# Tuning a minibinder for diacylglycerol kinase theta

Our target is the Ras-associating domain of human diacylglycerol kinase theta, an enzyme that converts diacylglycerol to phosphatidic acid.

Here is its sequence: AQEVLKIYPGWLKVGVAYVSVRVTPKSTARSVVLEVLPLLGRQAESPESFQLVEVAMGCRHVQRTMLMDEQPLLDRLQDIRQMSVRQVSQTRFYVAESRD

The site spans strands and neighbouring loops, mixing aromatic and aliphatic side chains with several positive charges.

We start from this 80-residue helical minibinder: HPRIAYLEALVDTDPQYVMKEIIPYIFDPKTRRAALRVVKKAFRHASKHDSDNEALIIAIVRVVQKPKLLKLFQEELKKQ

Its fourth helix lies across the target's Tyr8, Trp11 and Tyr94. Helix 3 meets target residues Met57 to Cys59, and helix 5 covers Arg60 to Val62. Every structure and binding effect here is computed, not measured.

## Round 1: Q65E

We begin on helix 4 with Q65E, where the binder's glutamine rests against the target's Trp11 and Tyr94. Predicted affinity increases slightly, and this becomes the current lead.

Glutamate keeps both contacts, hydrogen-bonds to Tyr94 and forms salt bridges with target Arg64 and Arg99. The likely benefit is a complementary charge in nearly the same shape.

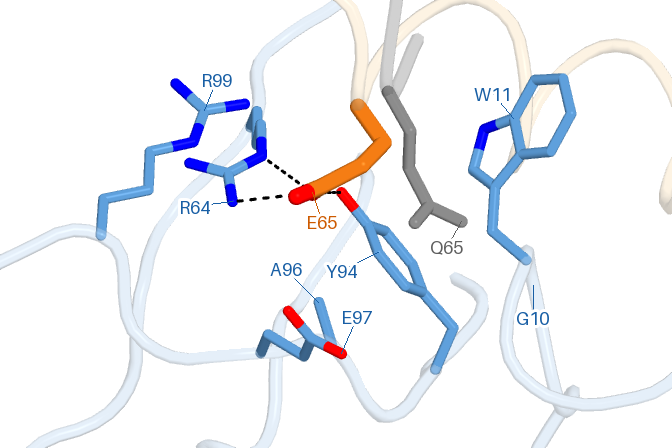
Q65E near target Trp11, Arg64, Tyr94 and Arg99, with the old side chain gray, the new one orange and target residues blue. Dashes in these pictures mark polar contacts in a single prediction; the text goes by what most predictions agree on, which may be fewer bonds.

## Round 2: R44V+K66W+Q74M

Now take R44V+K66W+Q74M. The binder's Arg44, on helix 3, and Gln74, on helix 5, hydrogen-bond to the target backbone at Cys59 and Val62 respectively, while its loop residue Lys66 touches target Trp11. The predicted effect is negative, so we keep the current lead.

Both hydrogen bonds disappear. Valine now touches target Arg60, methionine touches His61, and tryptophan stays on Trp11. Losing those bonds may explain the decline, though we cannot single out one swap.

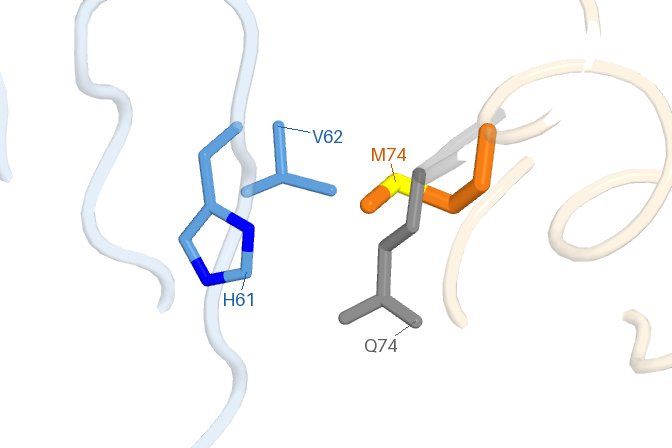
Q74M beside target His61 and Val62.

## Round 3: S47L+E54D+I57V

S47L+E54D+I57V spans helices 3 and 4. Binder Ser47 only grazes target Gln90, Glu54 engages target Lys6, Tyr8 and Tyr18, and Ile57 sits against target Tyr8, Met57 and Arg92. The combination scores slightly above the current lead, and we carry it forward.

Leucine reaches across two target loops, touching Gly58, Cys59 and Val88 through Gln90. Aspartate retains glutamate's partners, and valine gives up Met57. Nearby, binder Asp52 gains salt bridges to target Lys6 and Arg92. Added packing and charge pairing plausibly both contribute, but the swaps share the credit.

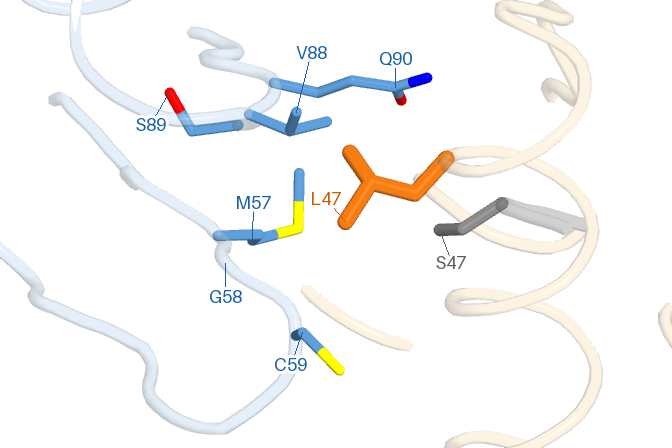
S47L among target Gly58, Cys59, Val88, Ser89 and Gln90.

## Round 4: F43L+Q74N

F43L+Q74N shrinks two side chains. On helix 3, Phe43 contacts target Met57, Gly58 and Gln90, and on helix 5, Gln74 bonds to the backbone of target Val62. Predicted affinity increases, and both swaps join the current lead.

Leucine keeps only Met57. Asparagine preserves the backbone bond and adds contact with target His61, while binder Val64 regains contact with target Arg64. Perhaps the smaller residues let the helices settle better, though we cannot separate their effects.

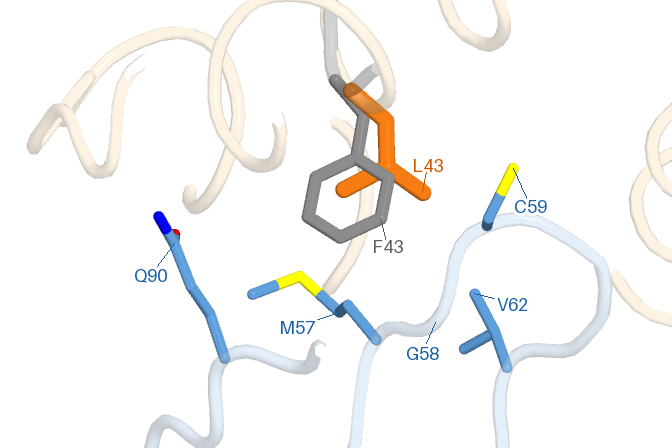
F43L with target Met57, Gly58 and Gln90.

## Round 5: L77I

On helix 5, L77I replaces a leucine lying along target Arg60, His61 and Val62. The swap is predicted to be neutral, and leucine stays.

Isoleucine touches the same residues, suggesting that this patch accepts either branching pattern.

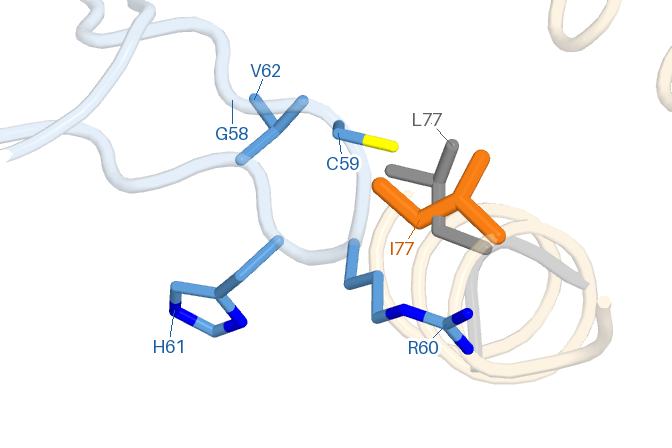
L77I against target Arg60, His61 and Val62.

## Round 6: N74I+K78A

We stay on helix 5 for N74I+K78A. Asn74 touches target His61 and bonds to Val62, while the backbone of binder Lys78 bonds to target Arg60. Predicted affinity hardly moves, and we keep neither swap.

Alanine retains the Arg60 bond, which needs no lysine side chain. Isoleucine loses asparagine's bond and merely brushes Val62. A new hydrogen bond from binder Gln80 to target Arg60 may compensate. Either way, the bond at position 74 appears dispensable here.

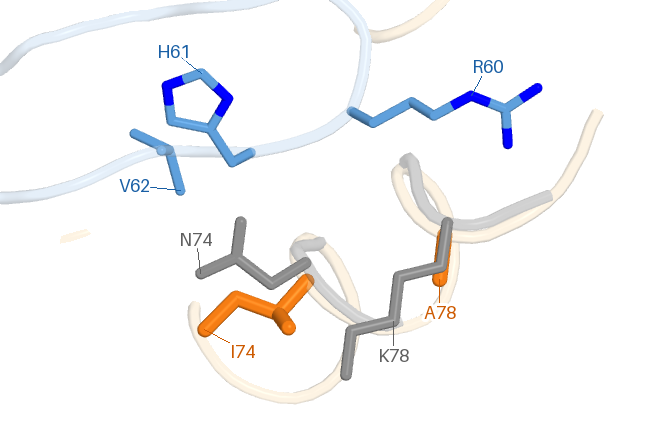
N74I+K78A near target Arg60, His61 and Val62.

## Round 7: V57I

V57I restores the starting residue on helix 4, where valine contacts target Tyr8 and Arg92. It scores about level with the current lead, so valine remains.

The extra carbon recovers target Met57, but binder Leu47 loses target Val88 and Ser89, a possible trade-off. This suggests that I57V contributes little in round 3.

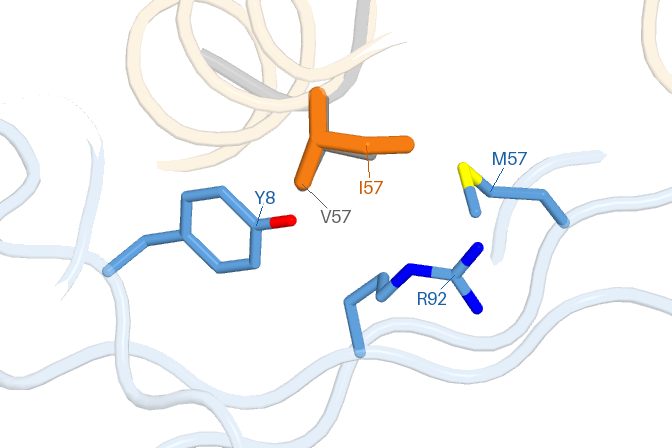
V57I with target Tyr8, Met57 and Arg92.

## Round 8: R62F

Next comes R62F, on helix 4. The binder's arginine lies against target Gly10 and Trp11 and hydrogen-bonds to the Gly10 backbone. The predicted effect is negligible, and the current lead stands.

Phenylalanine cannot make that side-chain bond, but it keeps the packing and reaches target Val14. Extra nonpolar contact may offset the loss.

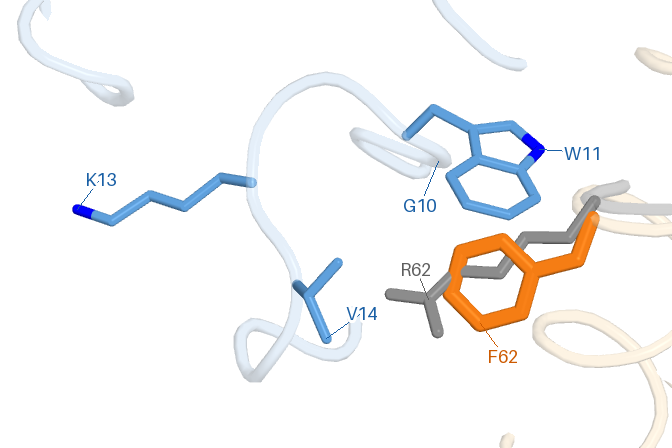
R62F beside target Gly10, Trp11 and Val14.

## Round 9: R62W

What about a larger ring? R62W replaces the same arginine against target Gly10 and Trp11. This swap is expected to hurt, and we leave it behind.

Tryptophan keeps arginine's contacts, including the Gly10 bond. Binder Leu47 loses some packing, but that also happens with phenylalanine, so the contacts do not explain the result.

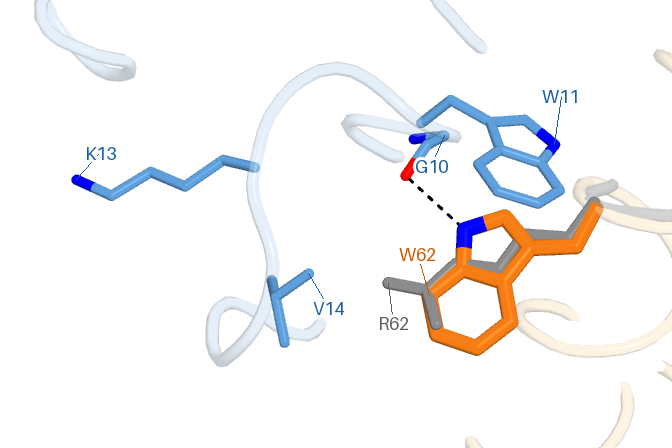
R62W beside target Gly10, Trp11, Lys13 and Val14.

## Round 10: L70R

L70R puts a charge on helix 5, where leucine just skims target Val62. Predicted affinity is essentially unchanged, so we retain leucine.

The new arginine leans on target Arg64, while binder Val64 trades that partner for target Val62. Added contact and repulsion between like charges may roughly cancel.

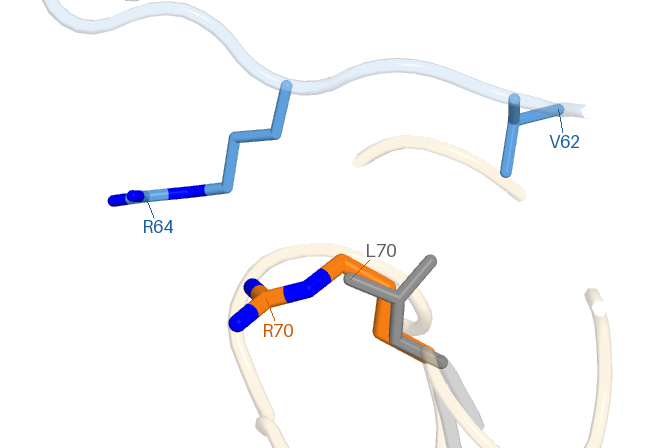
L70R near target Val62 and Arg64.

## Round 11: A46L+R62Y+V64A

Consider A46L+R62Y+V64A. On helix 3, the Ala46 backbone bonds to target Gln90. On helix 4, Arg62 meets target Gly10 and Trp11, and Val64 meets target Val55, Arg64 and Tyr94. Together the swaps are predicted to be neutral, and none is adopted.

Tyrosine exchanges the Gly10 bond for one to the target's Gly15 backbone and adds contact with Val14. Leucine and alanine make only glancing contacts. Gains at one position could be masking losses at the others.

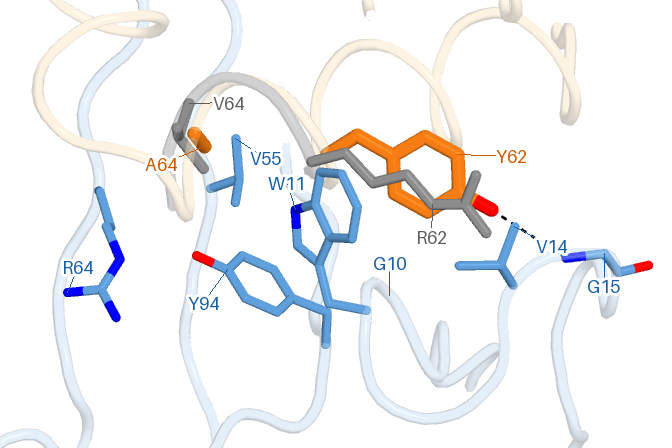
R62Y+V64A with target Trp11, Val14, Gly15, Val55, Arg64 and Tyr94.

## Round 12: V61I+R62Y+L70F

V61I+R62Y+L70F involves helices 4 and 5. Val61 touches target Tyr94, Arg62 holds target Gly10 and Trp11, and Leu70 grazes target Val62. The variant scores about the same as the current lead, which we keep.

Isoleucine adds target Tyr8, and phenylalanine settles against target Val62 and Arg64, but tyrosine retains only Trp11. The new packing may just balance the lost hydrogen bonds.

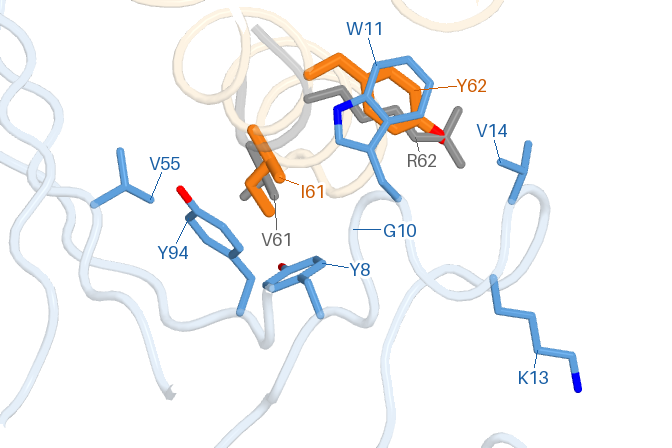
V61I+R62Y near target Tyr8, Gly10, Trp11 and Tyr94.

## Round 13: A46Y+D50S

Both swaps in A46Y+D50S face target Gln90, which bonds to the binder's Ala46 backbone and lightly touches its loop residue Asp50. We see little change in predicted affinity and set the pair aside.

Tyrosine hydrogen-bonds to target Gln90 and Arg92, while serine finds no lasting partner. However, binder Ser51 loses its Gln90 bond and Asp52 its Arg92 salt bridge, so this looks like an exchange of polar partners.

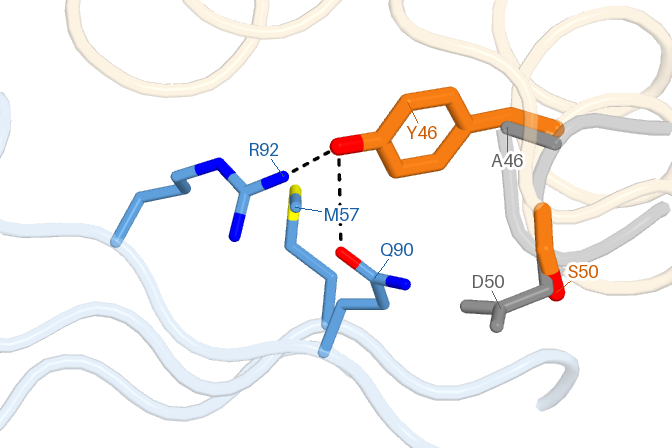
A46Y+D50S with target Met57, Gln90 and Arg92.

## Round 14: R62Y+N74Q

R62Y+N74Q revisits binder Arg62, against target Gly10 and Trp11, and binder Asn74, against target His61 and Val62. The pair is expected neither to help nor to hurt, and the current lead holds.

Tyrosine reaches target Val14 and Gly15 but loses the Gly10 bond. Glutamine keeps the Val62 backbone bond and adds one to His61. These may simply be comparable ways of engaging the same surfaces.

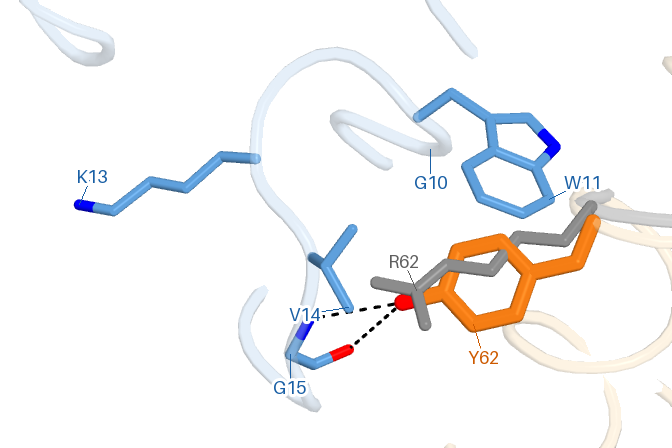
R62Y beside target Gly10, Trp11, Val14 and Gly15.

## What this target wants

The best design is the round 4 lead, carrying F43L+S47L+E54D+I57V+Q65E+Q74N. It scores far above the start, and its interface is predicted with confidence.

Here is its sequence: HPRIAYLEALVDTDPQYVMKEIIPYIFDPKTRRAALRVVKKALRHALKHDSDNDALVIAIVRVVEKPKLLKLFNEELKKQ

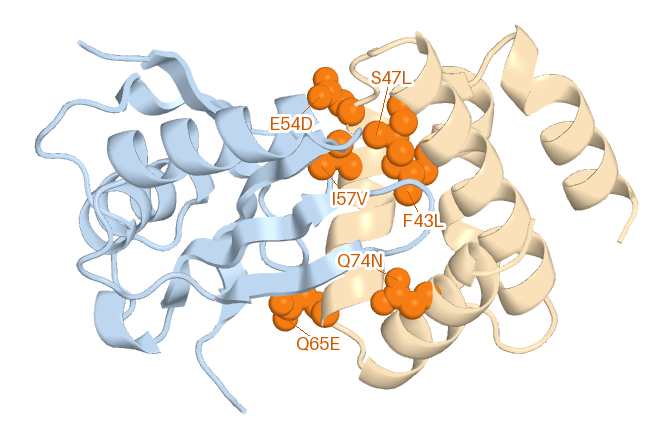
The whole final complex, with the target pale blue, the binder pale orange and side chains that differ from the start as orange spheres.

So what should you take away? The predictions favor a nonpolar face on helix 4, with binder positions 57, 58, 60, 61 and 64 covering the target's Tyr8, Met57 and Tyr94 region. Around it they favor acids: binder Asp52 and Asp54 near target Lys6, and Glu65 opposite target Arg64. Of the retained swaps, only Q65E shows a predicted benefit on its own.

On the flanks, the favored design uses leucines at binder positions 43, 47 and 77, with isoleucine also tolerated at 77. An amide at 74 reaches the target backbone, although that bond seems optional. Binder position 62 lies against target Trp11 and accepts arginine, phenylalanine or, in the combinations tried, tyrosine.

The predictions argue against tryptophan at 62 and against R44V+K66W+Q74M as a set. They also caution against adding bulk just to gain contacts, because on this surface a new contact often comes with the loss of another.